How can a small protein hold on to a surface that offers both exposed backbone, which needs precisely placed hydrogen bonds, and nonpolar side chains bordered by polar and charged ones? That is the problem posed by this site on primosomal replication protein N from an unclassified Sutterella. The sequence shown may be one domain of the protein.

Target: MSAVLVEKKELCYTPAGIAVFEARCHYAGQQFEAGAMRKIEFDFTVMSFADTAARLDKVELGKTLDMKGFIAQRSLRSSKLTVHITEFKIRS

Starting binder, an 83-residue minibinder: MELRIFLIRDGNKYKLIFIDEDGEEFVVEVEASESDTDFEIIDKLMEELAKRISDYPDFDWKDLRLMLYIALLFLKFEEEEEN

A model of the two together, with the target as the first chain:
Amino acid sequence: MSAVLVEKKELCYTPAGIAVFEARCHYAGQQFEAGAMRKIEFDFTVMSFADTAARLDKVELGKTLDMKGFIAQRSLRSSKLTVHITEFKIRS
Amino acid sequence: MELRIFLIRDGNKYKLIFIDEDGEEFVVEVEASESDTDFEIIDKLMEELAKRISDYPDFDWKDLRLMLYIALLFLKFEEEEEN
């Protein structure tokens, strides 16, 4: 999916030394519904780990990312979910 | 990273896959009609999941709905790359 990187936290590390990236993204797209196109917009939190996190930390705010990932629980038994980025490209 | 959630599709069938930290899988499946919108498919998945809510902690259902939409966007992006 494609989304704009709008906000990012300073890169952090787990006790095991694994880099952790956390940021906010903005999605803006269109969906076909009942014979018409309508706008869909929202913000969401993303996370990434290790080498992907270090690479994402270098991305300037306002860039559009093409990303792959999955949804995960924020912590064990948490009711909160987050988006994990496993791969990305910067769209020029 | 505790519970992971993936969405896959085979024709008109959508499978929502939950994988816990031990690698145990739990699957919810729905069949979409030709007239279903993206959010109608997501709402069918959520309805089917609600029948089995005793297997999982209380979700914030508004948050889950948005996250499943994001999962659907990942699925669509992957399908576009395969073509």

All structures here are computed, and every change in binding is a prediction rather than a measurement. Residues belong to the binder unless marked as the target's.

At the start, L3 and I5, in and just before the binder's first strand, pair with the backbone of target Q73 and I71. The second helix lies across the target's strands, with I70 against target M1, F42, F44, I71 and V83. Each candidate is made from the best design so far and compared with it.

What follows from I5N + E21Q + L64V + Y69Q? I5 pairs with target I71 and packs against it and L81. In the second helix, Y69 hydrogen-bonds to target Q31 and covers I40 and F42. E21 and L64 only graze the target.

Prediction: Binding is weaker. The pose shifts, N5 keeps the backbone bond but leaves target L81, and Q69 keeps its hydrogen bond but leaves target I40. Polar amides probably replace the nonpolar packing poorly, even though N5 adds a bond to target Q73.

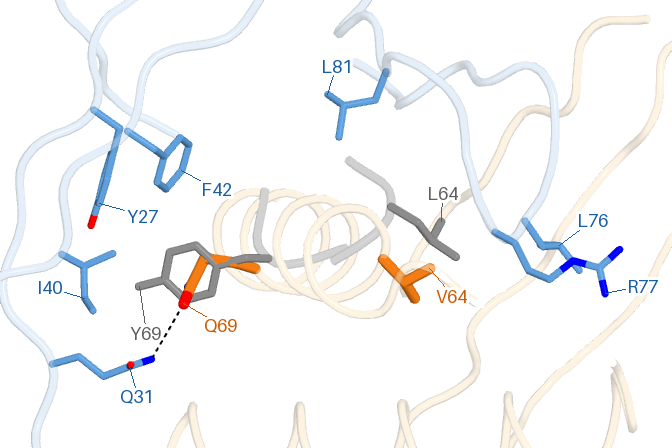
Y69Q and L64V near target Q31, I40, F42 and L76, with old side chains gray, new ones orange and target residues blue. Only one of the repeated predictions is pictured each time, with dashes for its possible hydrogen bonds; the description keeps to bonds found in a majority of the models.

How does M1A + E21D + Y69T + F74M fare? M1 touches target F70 and H84, E21 brushes target L76, and Y69 spans target Q31, I40 and F42. F74, in the second helix, rests on target M1, M67, K68, G69 and V83.

Prediction: The edits destabilize the complex. A1 and D21 make little or no contact, T69 reaches only target F42, and M74 loses target M67. The smaller side chains may leave too much surface uncovered.

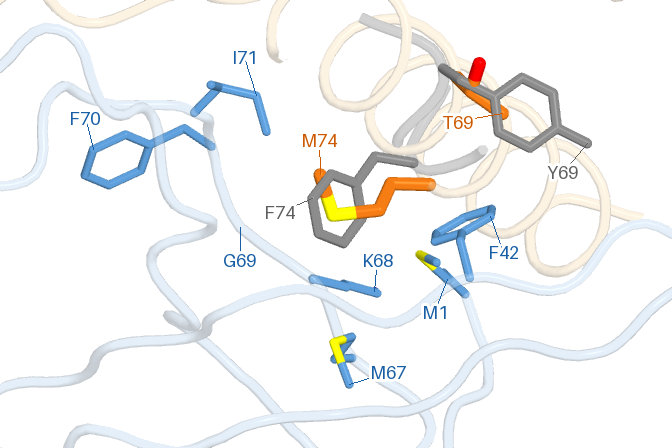
F74M and Y69T beside target M1, F42, M67 and K68.

What about D60E + D63E + F74Y + E81M? D60 is a marginal loop contact. Along the second helix, D63 hydrogen-bonds to the backbone of target L81, F74 covers the patch around target M67, and E81 forms a salt bridge with target K68.

Prediction: Binding is much weaker. E63 loses its hydrogen bond and M81 cannot form the salt bridge. Y74 retains its packing and bonds to the backbone of target H84, but burying a hydroxyl may cost more than that bond repays.

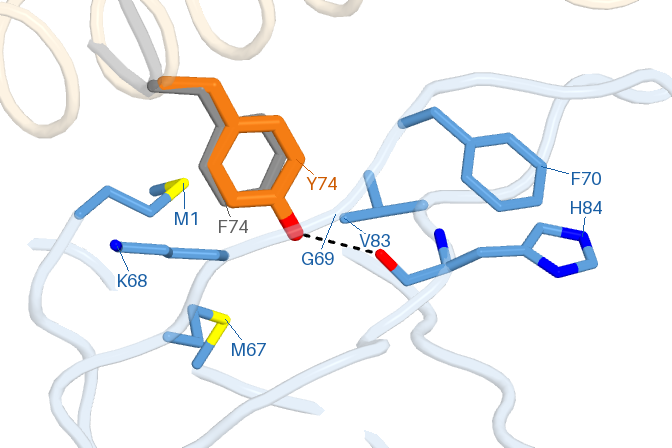
F74Y among target M1, M67, G69, V83 and H84.

What happens with F74H + E81D? These replace the phenyl ring lying on target M1, M67 and V83, and shorten the acid paired with target K68.

Prediction: The pair is very harmful. D81 preserves the salt bridge, whereas H74 gives up packing on target M67, G69 and V83 and bonds to the backbone of M67 instead. The likelier culprit is the polar ring in a largely nonpolar patch, though the edits are not separated.

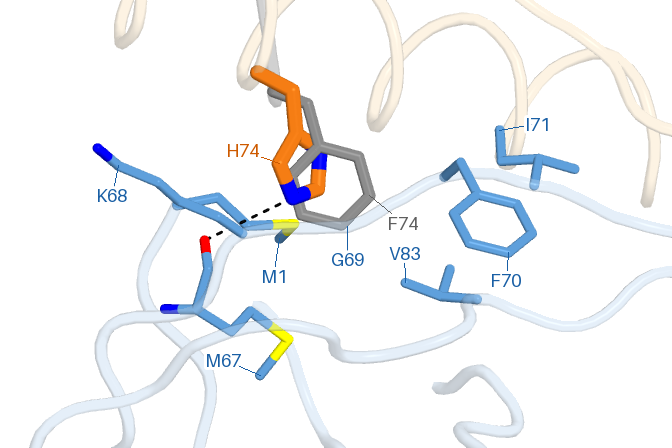
F74H with target M1, M67, K68 and V83.

Does E2A + E21Y change anything? Both sit in loops, where E2 lies against target Q73, S75 and L76, and E21 just reaches L76.

Prediction: Binding is about the same. A2 still touches target Q73 and S75, and Y21 finds no lasting partner. Neither acid appears essential, but the starting design remains the best so far.

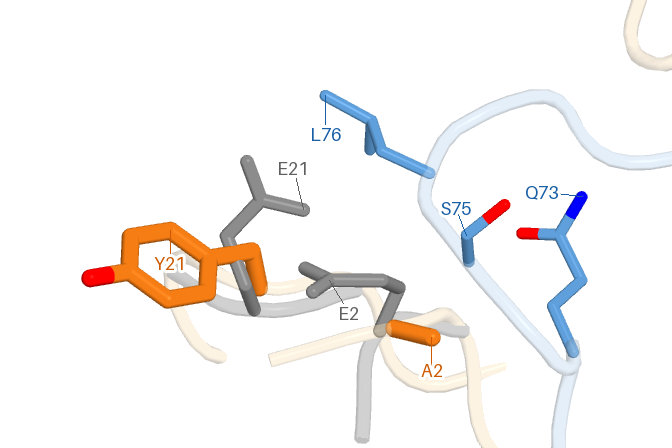
E2A and E21Y near target Q73, S75 and L76.

How does the second helix take A71T + K76E? A71 has only a faint contact with target I71, as K76 does with target Q31.

Prediction: Binding weakens. T71 remains marginal and E76 makes no stable contact, so the contacts do not explain the loss. Threonine's modest tendency to form helices, or the charge reversal, could contribute.

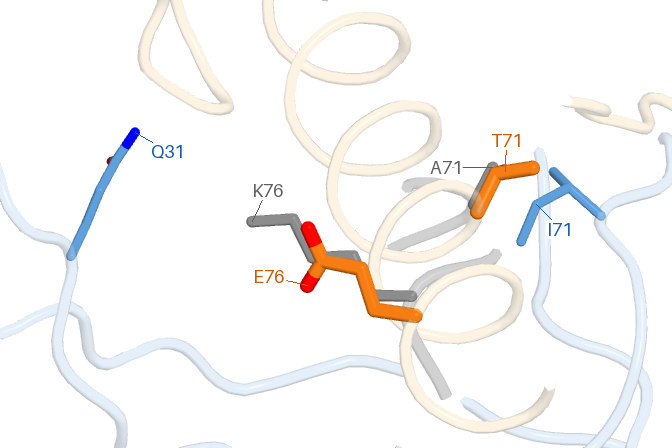
A71T and K76E near target I71 and Q31.

What is the effect of R4M + I70W? R4, in the first strand, leans on target F70. I70 sits amid target M1, F42, F44, I71 and V83.

Prediction: The complex is greatly destabilized, and no reliable pose emerges, so new contacts cannot be described. Tryptophan may be too bulky for a space that isoleucine already fills, although R4M could share the blame.

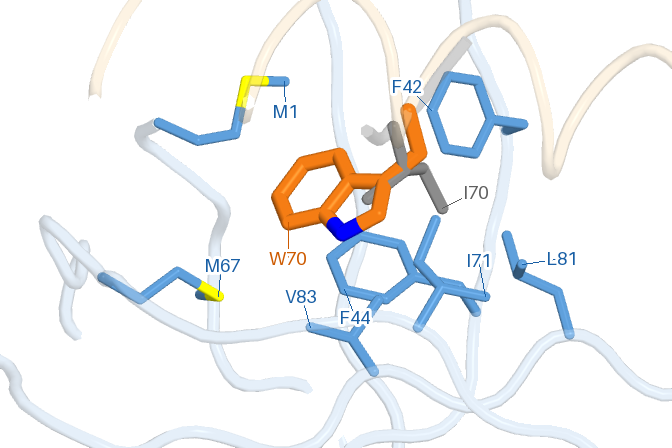
I70W and the surrounding target M1, F42, F44, I71 and V83.

Where does I5E + K76R lead? I5 supplies strand pairing with target I71 and packing on I71 and L81, while K76 skims target Q31.

Prediction: These edits are harmful. Neither new residue holds a contact, and L3 also loses its backbone pairing with target Q73. A charge facing nonpolar side chains probably loosens this stretch of strand, in keeping with the loss seen in the I5N candidate.

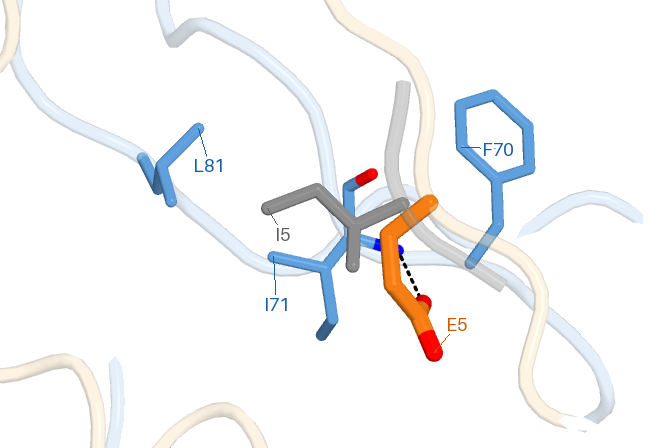
I5E beside target F70, I71 and L81.

What comes of D63K + F77L? D63 bonds to the backbone of target L81, and F77, late in the second helix, packs against target K68.

Prediction: Binding is weaker. K63 bonds to the backbone of target S79 instead, L77 hardly reaches target M1, M67 and K68, and contacts shift around the binder's N-terminus. Position 77 may need a ring's reach to cover the lysine's hydrocarbon stem.

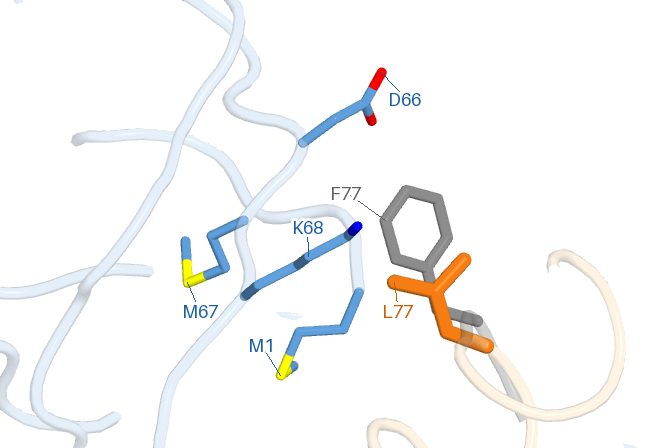
F77L near target M1, D66, M67 and K68.

How does F74L + F77Y compare? The two phenylalanines lie a helical turn apart, F74 on the patch around target M67 and F77 on target K68.

Prediction: Binding is stronger, and this becomes the best design so far. L74 touches just target M1, M67 and K68, while Y77 spreads over M1, D66, M67 and K68. E78 now meets target K68, and E81 adds a salt bridge to target K89. A smaller residue at 74 may let the helix end settle closer, but the gain belongs to the pair.

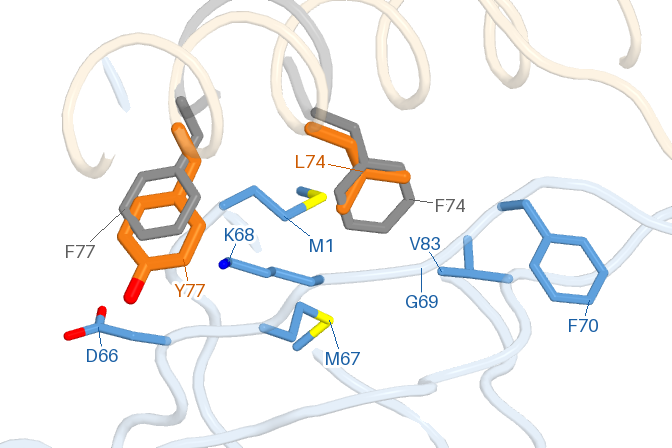
F74L and F77Y against target M1, D66, M67 and K68.

With L74 and Y77 carried forward, what does E2A + D63E + Y69F + E81D do? In this design E2 and D63 scarcely meet the target, Y69 packs on target I40 and F42, and E81 bridges to target K68 and K89.

Prediction: The set is harmless, with no clear gain, and is not kept. F69 packs on target Y27, Q31 and F42, suggesting that the ring matters more than the hydroxyl. E63 bonds to the backbone of target L81, and D81 retains only the bridge to target K68. Tolerance of these two acids points toward position 74 in the earlier large losses.

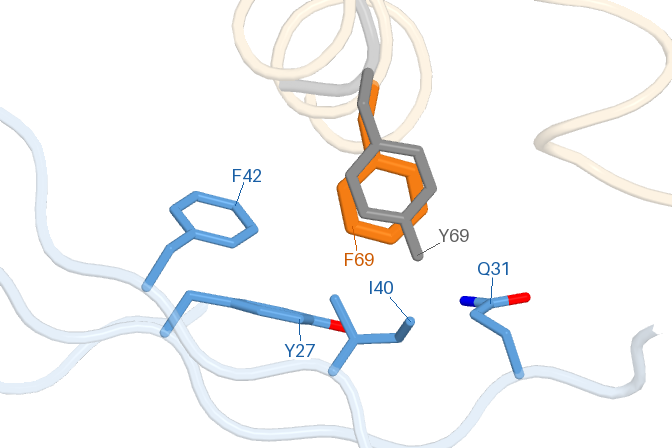
Y69F with target Y27, Q31, I40 and F42.

Is anything altered by E2M + L66I? E2 grazes target Q73 and L76, and L66, in the second helix, packs on target F42.

Prediction: Binding is essentially unchanged, and the edits are set aside. I66 preserves the nonpolar contact. M2 lies along target Q73, R74 and S75, but extra contact with this polar stretch seems to be worth little.

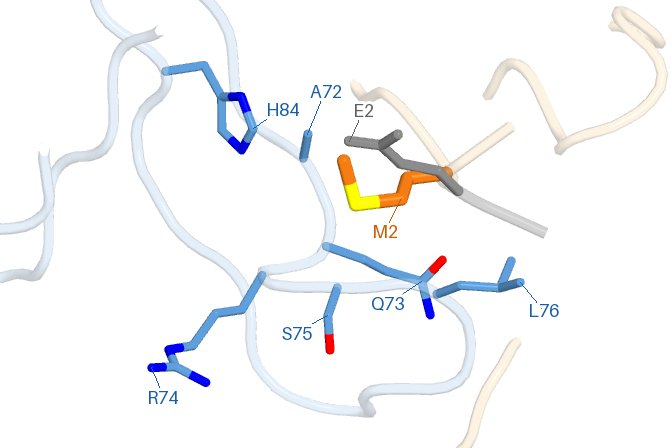
E2M beside target Q73, R74, S75 and L76.

What results from E2V + Y69R + L74F + Y77A? E2 is peripheral, Y69 covers target I40 and F42, and L74 and Y77 share target M1, M67 and K68.

Prediction: The combination destabilizes the complex. V2 makes a backbone bond to target Q73, and F74 regains its broad footprint. However, A77 is nearly out of reach, and R69 bonds to target Q31 but leaves I40. Losing both tyrosine rings plausibly outweighs the added contacts.

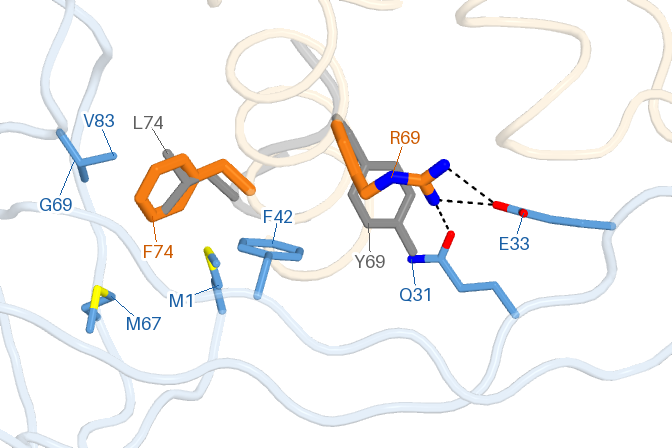
L74F and Y69R with target M1, Q31, F42, M67 and V83.

What might M1G + E2G + D58Q + M67A do? M1 and E2 now only brush target Q73 and L76, and D58, in a loop, brushes target S79. M67, in the second helix, packs on target I71 and L81.

Prediction: The edits are helpful, giving a new best design so far. G1 forms a backbone-to-backbone hydrogen bond with target L76, G2 and Q58 stay marginal, and A67 keeps target L81. The unchanged F59 gains target Q73 and S79. Glycine's flexibility and the room freed at 67 may allow a closer fit, but no edit can be credited alone.

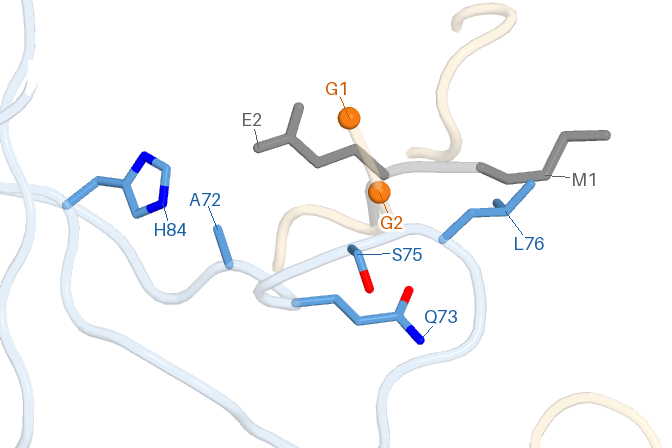
M1G and E2G near target Q73, S75 and L76.

On that new background, how does Y69E + E78L perform? Y69 hydrogen-bonds to target Q31 and packs on I40 and F42, while E78 lies against target K68.

Prediction: Binding is far weaker. E69 makes only glancing contact with target I40 and F42, and F59 leaves target S79 and L81. L78 still touches target K68 but offers no opposite charge. An acid is probably a poor cover for the nonpolar surface under position 69.

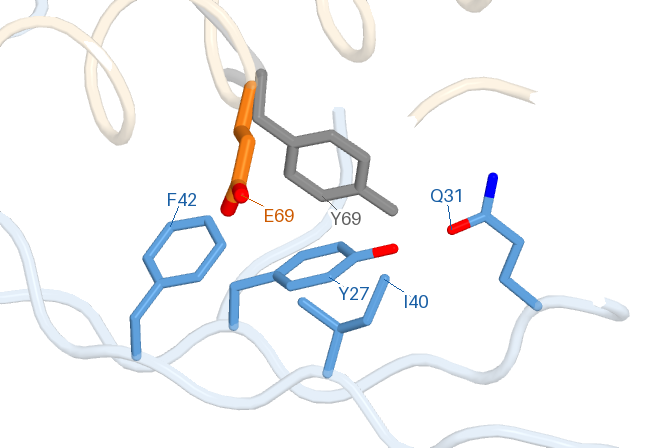
Y69E facing target Y27, Q31, I40 and F42.

What about R4K + F6Y + Y69R + L73R? R4 and F6 flank target F70 from the first strand. In the second helix, Y69 spans target Q31, I40 and F42, and L73 rests on target M1 and Y27.

Prediction: The set is severely harmful. K4, Y6 and R73 keep their partners, but R69 holds only target F42, and Y77 loses target M67 and K68. Two neighboring positive charges against nonpolar surface seem a likelier cause than the conservative strand edits.

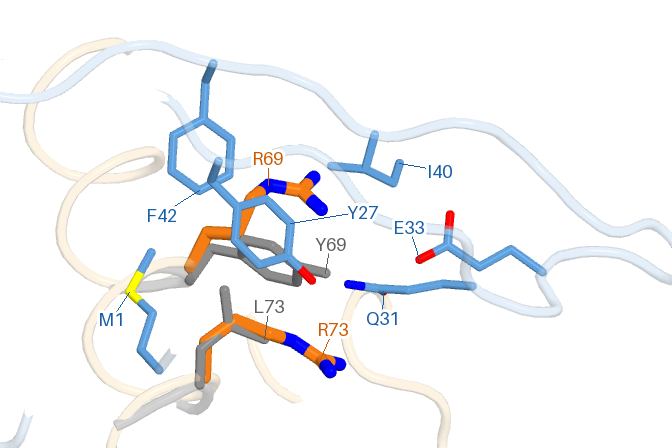
Y69R and L73R with target M1, Y27, Q31, I40 and F42.

How does Y69K + E78R turn out? The edits replace the ring over target I40 and F42 and the acid beside target K68.

Prediction: The complex is destabilized. K69 has no persistent contact, and R78 still meets target K68, now setting like charges together. Both lost packing and repulsion may contribute.

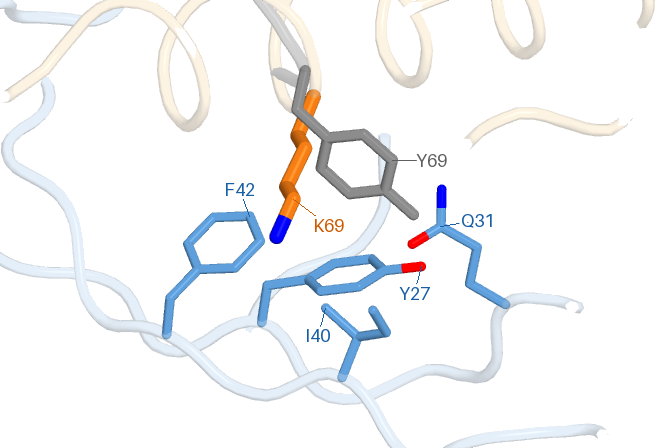
Y69K near target Y27, Q31, I40 and F42.

The best design overall carries M1G + E2G + D58Q + M67A + F74L + F77Y. Its predicted binding is stronger than that of the starting design, and its interface is modelled with confidence.

Final binder: GGLRIFLIRDGNKYKLIFIDEDGEEFVVEVEASESDTDFEIIDKLMEELAKRISDYPQFDWKDLRLALYIALLLLKYEEEEEN

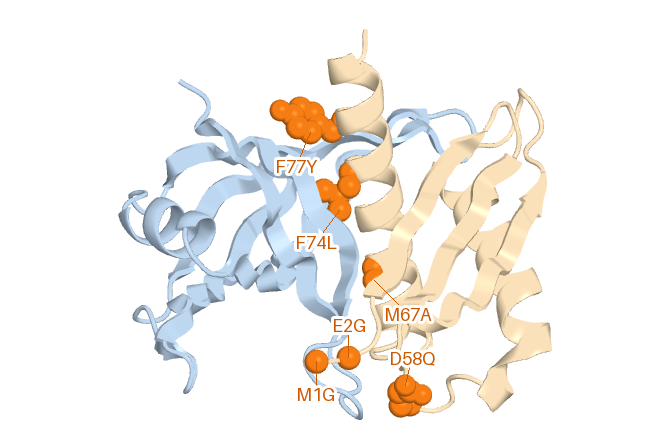
The whole final complex, with the target pale blue, the binder pale orange and side chains that differ from the start as orange spheres.

What does this target want from a binder? The predictions favor backbone pairing from L3 and I5 to target Q73 and I71, with a nonpolar side chain at 5 and with R4 and F6 against target F70. Beside this, they favor a nonpolar helix face: leucine or isoleucine at 66 on target F42, isoleucine at 70 in the central hollow, and leucine at 73 on target M1 and Y27. Position 69 does best with tyrosine or phenylalanine. Leucine at 74 together with tyrosine at 77 suits the patch around target M67, and acids at 78 and 81 complement target K68 and K89. Position 2 tolerates varied side chains, while glycines at 1 and 2, Q58 and A67 are favored only as a group.

The predictions argue against polar or charged residues at 5, nonaromatic residues at 69 or 77, polar rings at 74, tryptophan at 70 and arginine at 73 or 78. Each of these appears alongside other edits, so the warning is firmest where it recurs, above all at 69.